The starting design is an antibody Fv that sits against glycine reductase, with loops from both chains gathered around a target loop rich in lysine and glycine. Every structure and outcome here is computed, and none has been measured.

Target: MRIILFFDQIQSGTGGKEGSNVELAVEKGGIGSYLMFEEYIKEIGGTVIATTYCSDNYFKDNEETVLSKMEGLVNKVKADILLCGPCFNYHNYAEMSSVLADYIQKKTECKPIVVCSEENADVIEKYKNDIVMVKMPKKGGTGLRESLKNMAKVIKKVHNNEKLAVEDNIYL

Starting design: VH: QVQLVQSGAEVKKPGSSVKVSCKASGYTFTDHWMHWVRQAPGQGLEWIGVIDPKDDELAYNQKFKGRATITADKSTSTAYMELSSLRSEDTAVYYCARADDEEGEYPLLLDVWGQGTLVTVSS VL: QIQLTQSPSSLSASVGDRVTITCSASSSVYLMYWYQQKPGKAPKAWIYKTSNLESGVPSRFSGSGSGTDYTLTISSLQPEDFATYYCQQSLDYPWTFGGGTKVEIK

Folding the sequences together gives this model.
């Protein structure tokens, strides 16, 4: 199972929130916060072949370019899964991830998954019926390890075209 | 100015209970999880548990489950930790500490600590 | 639960010495956090996300590491640096602290 990560500047470790303008970039393998859930991805037979990232400010100003380049990349490397997150409570990351996921799902055979916490209520209500959105604990919340394990299980189910239900801890 | 002010020192007998208060000021109380940590004399730091004041979500260190009760009162911006069935080994300084609330960051740091409350358990 | 082992438990050093404190986790953690505590005082947040200094922390402090092994280094020890230093992980509940490293005047 071939996975591409999509991170913001915080999760990739390339910038902060204060006026960051990190251009779209690609690194081979997993970087940044991937180390937090690497073991769970390996347990489901996943391989992170690349980490893509940009800042929310760059995406806002260059949306069409980011969408087109991501489409080209997932097709070129034959990615099975595009994992957007975990976004946690960062609204702008959850929003750009959902825009990207919706686009990739419509334009490619790659299956996107967005992962965010309930603080992103408006983004969740807008996209939950169109894309797979996996729950994370609210900031500081309990159950991070269990939620990351569940995220990996959902990735496997999505890859295998299995039906998802409320017990899969997704937004419905 | 962010501040956590704890209740005063207490002397307790074995088998009794203690309730320590932690009054928060200078920030929105419900935006930060409140943790409790203790330190026995000459010893290291030991995590007791945490509450989200927004909705009372809780977690406890298994060592204290059944004896520790953590609560929060939104109307007074005050967190409480009660420890029951006290033993001499519960003699410690008890701290409240709030978790950092930086958007997009996980895991977290305890960025502001109370001054500590000495609880002495003796016959 | 993730156990953190600090080494050494105590050390004596002179002003100007380079000091290195290690913290080993029983399983891989993503990031490490450090606190400074002076006698009779609450701990203070010191280093976050392994290598970032809290506001007001002198540049002679640094943090590094990954996976299970992390360090705090003081490049040139100053009188105000004599304290106990604790590492902490917050990847998994219960949150755990190292046993502390007491830095004393030689």
């Amino acid at each position: 199972m071939r996975i591409i990560l999509f991170f913001d500047q915080i999760q990739s470790g390339t910038g902060g929130k204060e006026g960051s303008n990190v251009e779209l970039a690609v690194e081979k393998g997993g970087i940044g916060s991937y180390l937090m859930f690497e073991e769970y991805i390996k347990e489901i037979g996943g391989t992170v072949i690349a980490t893509t990232y940009c800042s929310d400010n760059y995406f806002k100003d260059n949306e069409e370019t980011v969408l087109s380049k991501m489409e080209g990349l997932v097709n070129k490397v034959k990615a099975d899964i595009l994992l957007c997150g975990p976004c946690f409570n960062y609204h702008n990351y959850a929003e750009m991830s959902s825009v990207l996921a919706d686009y990739i799902q419509k334009k490619t055979e790659c299956k996107p998954i967005v992962v965010c916490s309930e603080e992103n209520a408006d983004v969740i209500e807008k996209y939950k019926n169109d894309i797979v959105m996996v729950k994370m604990p609210k900031k500081g919340g309990t159950g991070l390890r269990e939620s990351l394990k569940n995220m990996a299980k959902v990735i496997k189910k999505v890859h295998n075209n299995e039906k998802l239900a409320v017990e899969d801890n997704i937004y419905l | 100015q962010v501040q956590l002010v704890q209740s005063g020192a207490e002397v307790k007998k074995p088998g009794s209970s203690v309730k320590v208060s932690c009054k928060a000021s200078g920030y929105t109380f419900t935006d930060h999880w409140m943790h409790w940590v203790r330190q026995a004399p000459g010893q290291g730091l030991e995590w007791i548990g945490v509450i989200d004041p927004k909705d009372d979500e809780l977690a406890y260190n298994q060592k204290f489950k059944g004896r520790a009760t953590i609560t929060a009162d939104k109307s007074t911006s005050t967190a409480y930790m009660e420890l029951s069935s006290l033993r001499s080994e519960d003699t410690a300084v008890y701290y409240c500490a709030r978790a950092d609330d930086e958007e997009g960051e996980y895991p977290l740091l305890l960025d502001v600590w109370g001054q500590g409350t000495l609880v002495t358990v003796s016959s | 639960q993730i156990q953190l082992t600090q080494s050494p438990s105590s050390l004596s050093a002179s002003v100007g010495d380079r000091v290195t404190i290690t913290c080993s986790a029983s399983s891989s953690v993503y990031l490490m956090y450090w606190y400074q505590q002076k006698p009779g005082k609450a701990p203070k947040a010191w280093i976050y996300k392994t290598s970032n200094l809290e506001s007001g922390v002198p540049s002679r402090f640094s943090g590094s590491g990954s996976g299970t092994d992390y360090t705090l280094t003081i490049s040139s020890l100053q009188p105000e640096d004599f304290a106990t230093y604790y590492c902490q992980q917050s990847l998994d509940y219960p949150w755990t602290f190292g046993g502390g490293t007491k830095v004393e005047i030689k």

Numbering runs sequentially along each chain. Heavy-chain D52, D55 and E57 form salt bridges with target K138, while heavy-chain W33, Y106 and L108 lie along target K138 to G141. The light chain reaches target M36, T142 and R145.

## Light-chain Y30Q

Light-chain Y30 rests against target G32, S33 and M36 and hydrogen-bonds to the S33 backbone. What happens with glutamine?

Prediction: The variant comes out behind. Glutamine touches target L35 and M36 but loses the hydrogen bond, and it probably covers this surface less well than a ring.

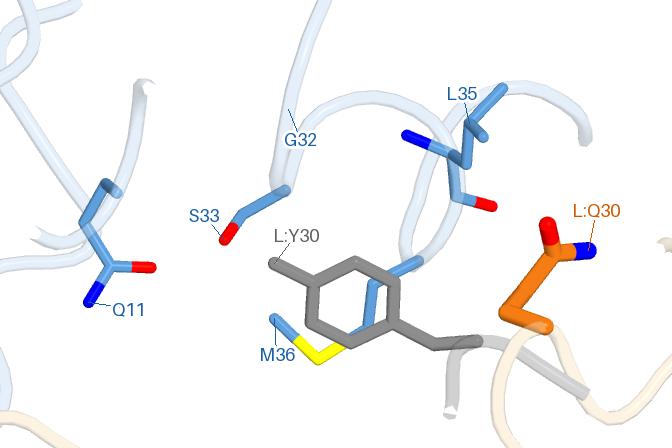
Light-chain Y30Q near target S33, L35 and M36, with the old side chain gray, the new one orange and target residues blue. Only one of the repeated predictions is pictured each time, with dashes for its possible hydrogen bonds; a bond that most other predictions lack is treated as absent in the text.

## Heavy-chain G104H

The backbone of heavy-chain G104 hydrogen-bonds to target Q11 and N89. How does histidine fare here?

Prediction: Predicted affinity rises, making this the running best. The backbone at this position now bonds to target K139 instead, and that of heavy-chain E102 to target Y90. The gain may reflect a rearranged loop more than the histidine ring itself.

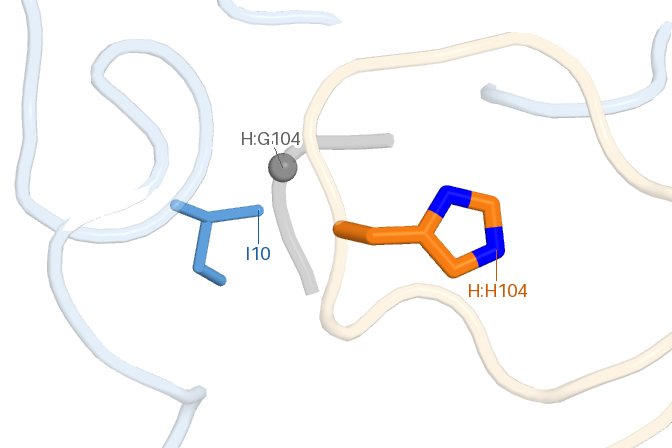
Heavy-chain G104H near target I10, with the old binder overlaid on the new pose.

## Heavy-chain W33F

Heavy-chain W33 covers target K138, G140 and G141 and hydrogen-bonds to the K139 backbone. What does phenylalanine do?

Prediction: Predicted binding is about the same, so the edit is set aside. The packing survives without the hydrogen bond, suggesting that this bond adds little.

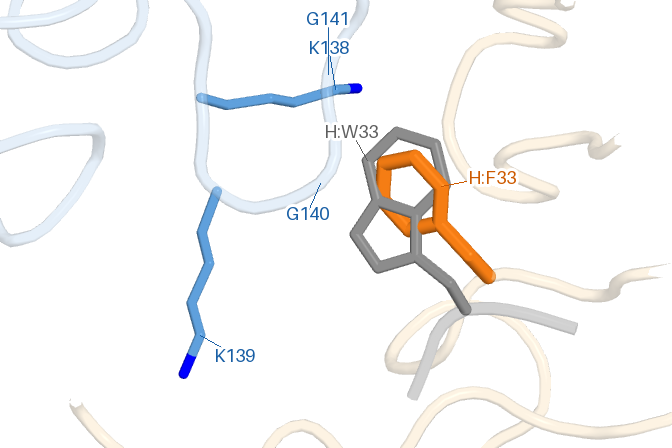
Heavy-chain W33F beside target K138 to G141.

## Heavy-chain Y106F

In the running best, heavy-chain Y106 bonds through its backbone to target K139. What follows from removing its hydroxyl?

Prediction: The edit is expected to reduce affinity. Phenylalanine nestles against target F88, K139, G140 and L144, reasonable contacts that do not explain the loss.

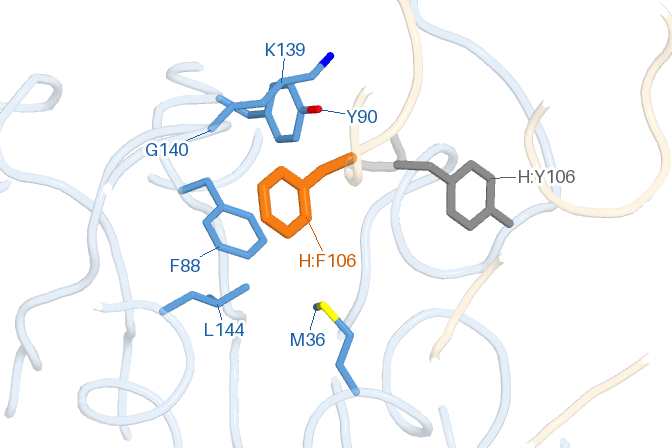
Heavy-chain Y106F among target F88, K139 and L144.

## Light-chain D92N

Light-chain D92 lies against target R145, close to the like charge of target E146. Does a neutral amide help or hurt?

Prediction: Predicted affinity falls. Asparagine still touches target R145, so attraction to that arginine may matter more than repulsion from the glutamate.

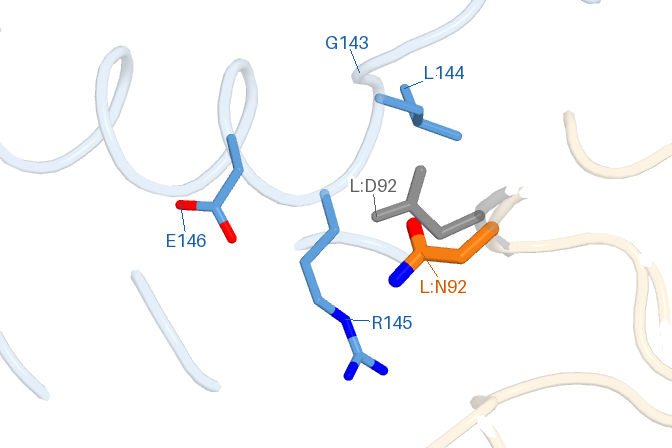
Light-chain D92N beside target R145 and E146.

## Heavy-chain D55Q

Heavy-chain D55 forms a salt bridge with target K138 but sits near the acidic target E119. How does glutamine compare?

Prediction: This variant is expected to be a weaker binder. Glutamine only grazes target E119, and both this position and heavy-chain E57 lose their bridges to target K138. The acidic cluster seems to work as a unit.

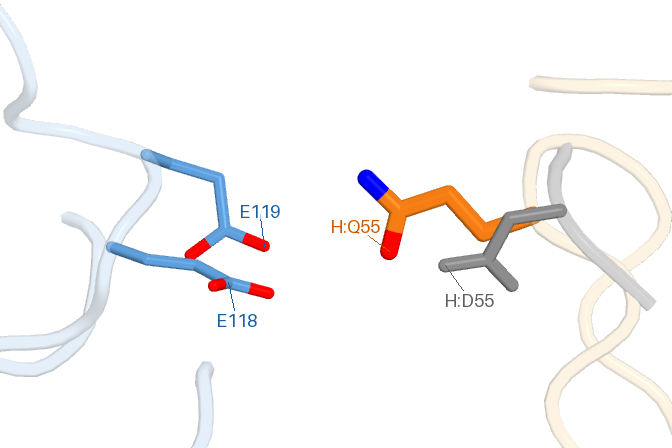
Heavy-chain D55Q near target E118 and E119.

## Heavy-chain W33F/Y106F/L108S with light-chain Y93D

Heavy-chain W33 lines target K138 to G141, and heavy-chain Y106 and L108 meet target K139. Light-chain Y93 covers target G140 to T142, bonding to the G140 backbone. What if all four shrink together?

Prediction: Predicted binding is stronger, and this becomes the running best. The pose shifts. Heavy-chain F33 lines the same stretch, heavy-chain F106 meets target F88, K139 and L144, and heavy-chain S108 and H35 hydrogen-bond to the target G140 backbone. Light-chain D93 bonds to the target G143 backbone and joins heavy-chain W47 against target T142.

Smaller side chains plausibly let the target loop settle between the chains, where its glycines expose backbone to polar partners. This variant alone cannot assign credit to any one edit.

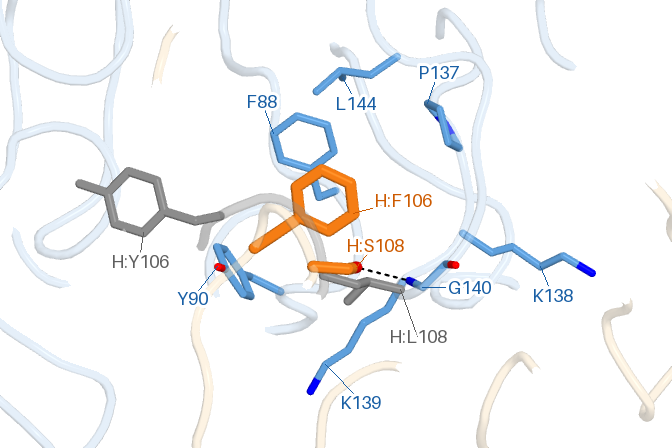
Heavy-chain Y106F/L108S near target F88, K139, G140 and L144.

## Heavy-chain D100S

Heavy-chain D100 only brushes target K139. What does serine change?

Prediction: Predicted affinity holds steady, and the aspartate stays. Serine makes the same glancing contact, so the charge appears to contribute little here.

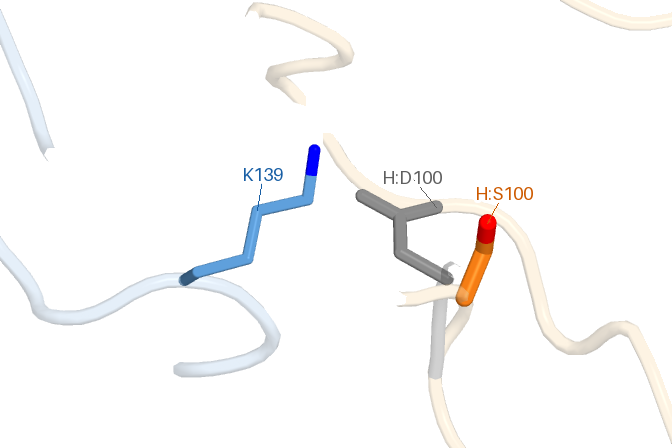
Heavy-chain D100S beside target K139.

## Heavy-chain H104G/F106Y with light-chain S90A/D93Y

Heavy-chain H104 skims target K17 and K139, and heavy-chain F106 presses against target F88, K139 and L144. Light-chain S90 just reaches target L144, while light-chain D93 engages target T142 and G143. Where does this combination land?

Prediction: It comes out far behind and is dropped. Heavy-chain G104 bonds to target Q11 and heavy-chain Y106 to the target G141 backbone. Light-chain A90 makes no lasting contact, and light-chain Y93 bonds to target G140 again. Heavy-chain H35 and W47 lose their hold on the target loop, suggesting that its new seating is undone, though the blame cannot be divided here.

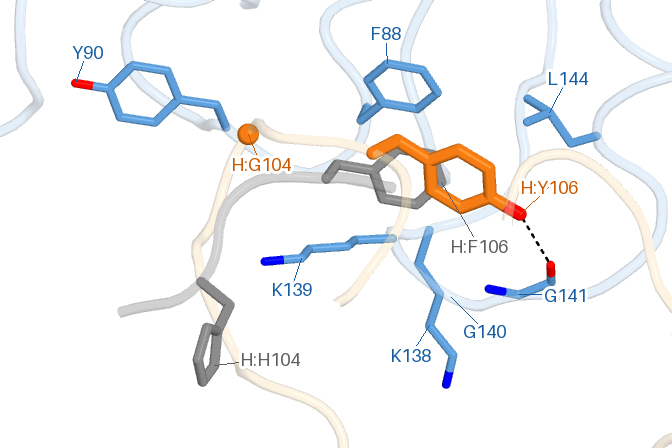
Heavy-chain H104G/F106Y near target F88, Y90 and G141.

## Heavy-chain H104G

Heavy-chain H104 has only faint contact with target K17 and K139. What does glycine do on its own?

Prediction: The edit is expected to enhance affinity and joins the running best. Backbone hydrogen bonds to target Q11 and N89 return. Histidine was favored earlier, so the preference evidently depends on context: glycine's flexibility may suit the shifted pose.

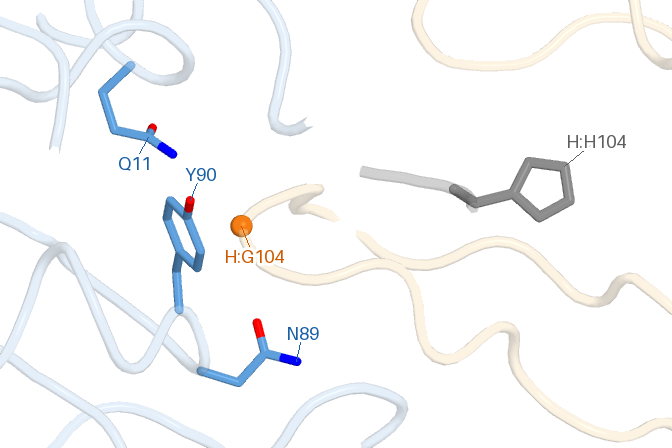
Heavy-chain H104G near target Q11, N89 and Y90.

## Heavy-chain F33L

Heavy-chain F33 spans target K138 to G141. What happens when leucine replaces the ring?

Prediction: The two come out about level, and phenylalanine stays. Leucine touches only target G140, but new packing by heavy-chain D52 and light-chain W95 may compensate.

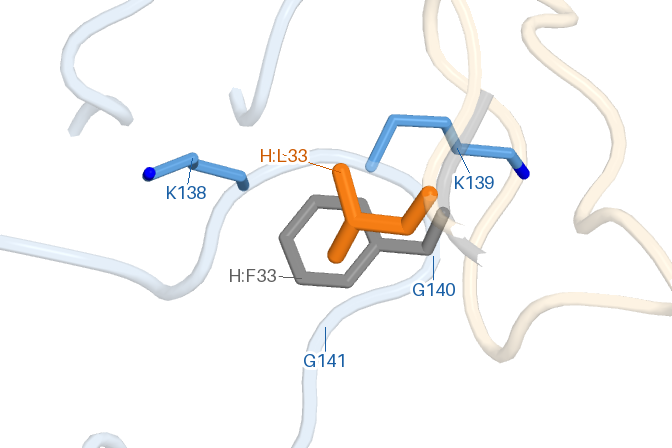
Heavy-chain F33L beside target K138 to G141.

## Heavy-chain F106L

Heavy-chain F106 sits against target F88, K138, K139 and L144. How does leucine fare at this position?

Prediction: Expected affinity is essentially unchanged, and the running best stands. Leucine still reaches target F88, K139 and L144, so nonpolar bulk may be enough.

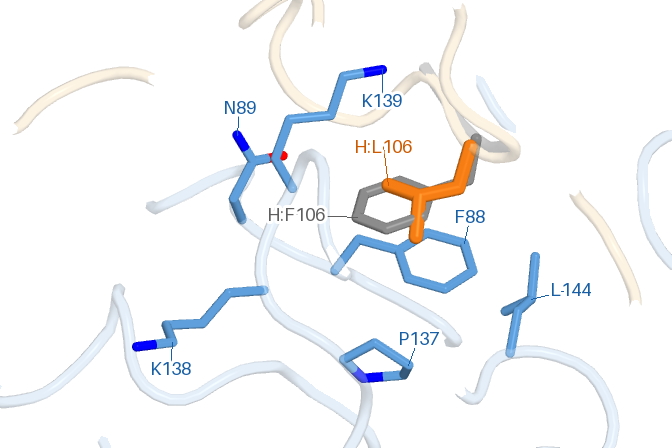
Heavy-chain F106L among target F88, K139 and L144.

## Light-chain W95L

Light-chain W95 leans on target T142. What does the smaller leucine do?

Prediction: Predicted binding stays much the same, and the edit is not kept. Leucine also reaches target T142, a contact that apparently needs no large ring.

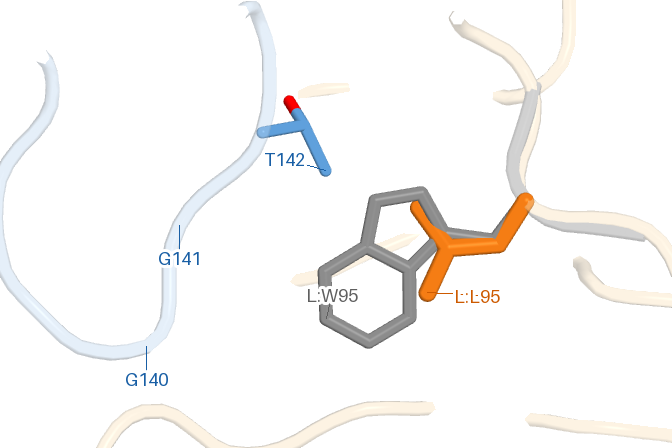
Light-chain W95L beside target G140 to T142.

## Light-chain D93Y

Light-chain D93 touches target T142 and bonds to the target G143 backbone. What follows if tyrosine returns alone?

Prediction: Predicted binding is weaker. Tyrosine bonds to the target G140 backbone, but heavy-chain H35 loses its bond there and heavy-chain W47 leaves target T142. The same losses accompanied the earlier combination containing this edit, suggesting that the ring obstructs the loop's seating.

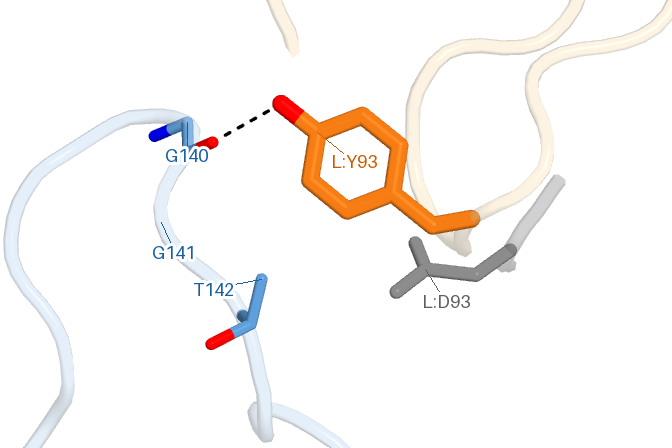
Light-chain D93Y beside target G140 to T142.

## Heavy-chain S108F

Heavy-chain S108 hydrogen-bonds to the target G140 backbone. How does phenylalanine compare?

Prediction: Predicted affinity falls. The ring lies against target K139 to G141 but cannot make that bond. Exposed backbone probably prefers a small polar neighbor here.

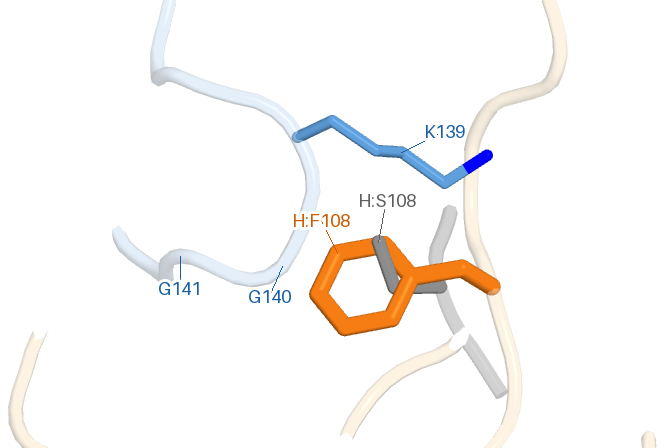
Heavy-chain S108F beside target K139 to G141.

## Light-chain W95T

Light-chain W95 still rests on target T142. What happens with threonine?

Prediction: The variant comes out roughly even, and tryptophan stays. Threonine has no stable contact with the target, which suggests that this position contributes little.

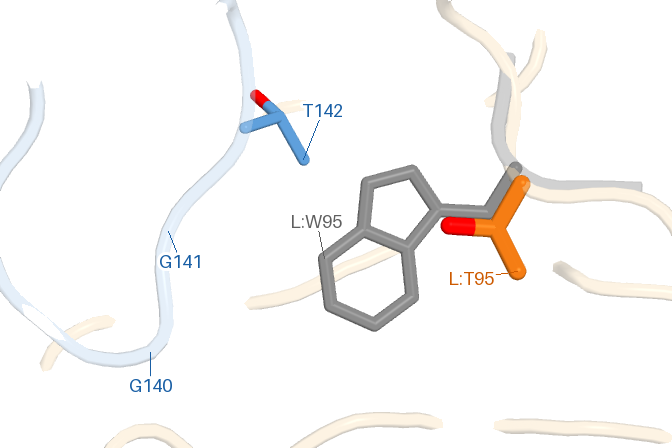
Light-chain W95T near target G140 to T142.

## What the predictions favor

The overall best carries heavy-chain W33F/Y106F/L108S and light-chain Y93D. Its interface is confidently modelled, and it is expected to be a far stronger binder than the starting design.

Final design: VH: QVQLVQSGAEVKKPGSSVKVSCKASGYTFTDHFMHWVRQAPGQGLEWIGVIDPKDDELAYNQKFKGRATITADKSTSTAYMELSSLRSEDTAVYYCARADDEEGEFPSLLDVWGQGTLVTVSS VL: QIQLTQSPSSLSASVGDRVTITCSASSSVYLMYWYQQKPGKAPKAWIYKTSNLESGVPSRFSGSGSGTDYTLTISSLQPEDFATYYCQQSLDDPWTFGGGTKVEIK

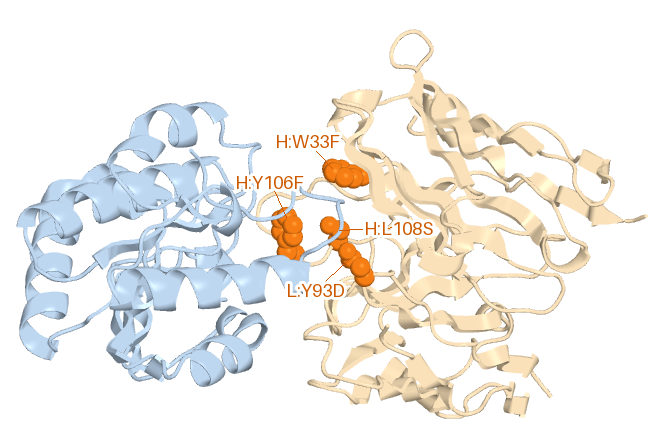
The final complex, with the target pale blue, the binder pale orange and side chains that differ from the start as orange spheres.

The predictions favor a binder that makes room for target K138 to G143 and hydrogen-bonds to its backbone. Small polar residues suit heavy-chain 108 and light-chain 93. In that setting, heavy-chain 33 and 106 accept phenylalanine or leucine, and heavy-chain 104 does better as glycine than as histidine. Heavy-chain 100 and light-chain 95 tolerate the edits tried.

Around this core, the predictions favor keeping the heavy-chain acids D52, D55 and E57 around target K138, light-chain D92 beside target R145, and the light-chain Y30 ring against target M36. They disfavor neutralizing heavy-chain D55 or light-chain D92, even with target acids nearby, and crowding the target's glycine-rich loop with aromatic rings at heavy-chain 108 or light-chain 93.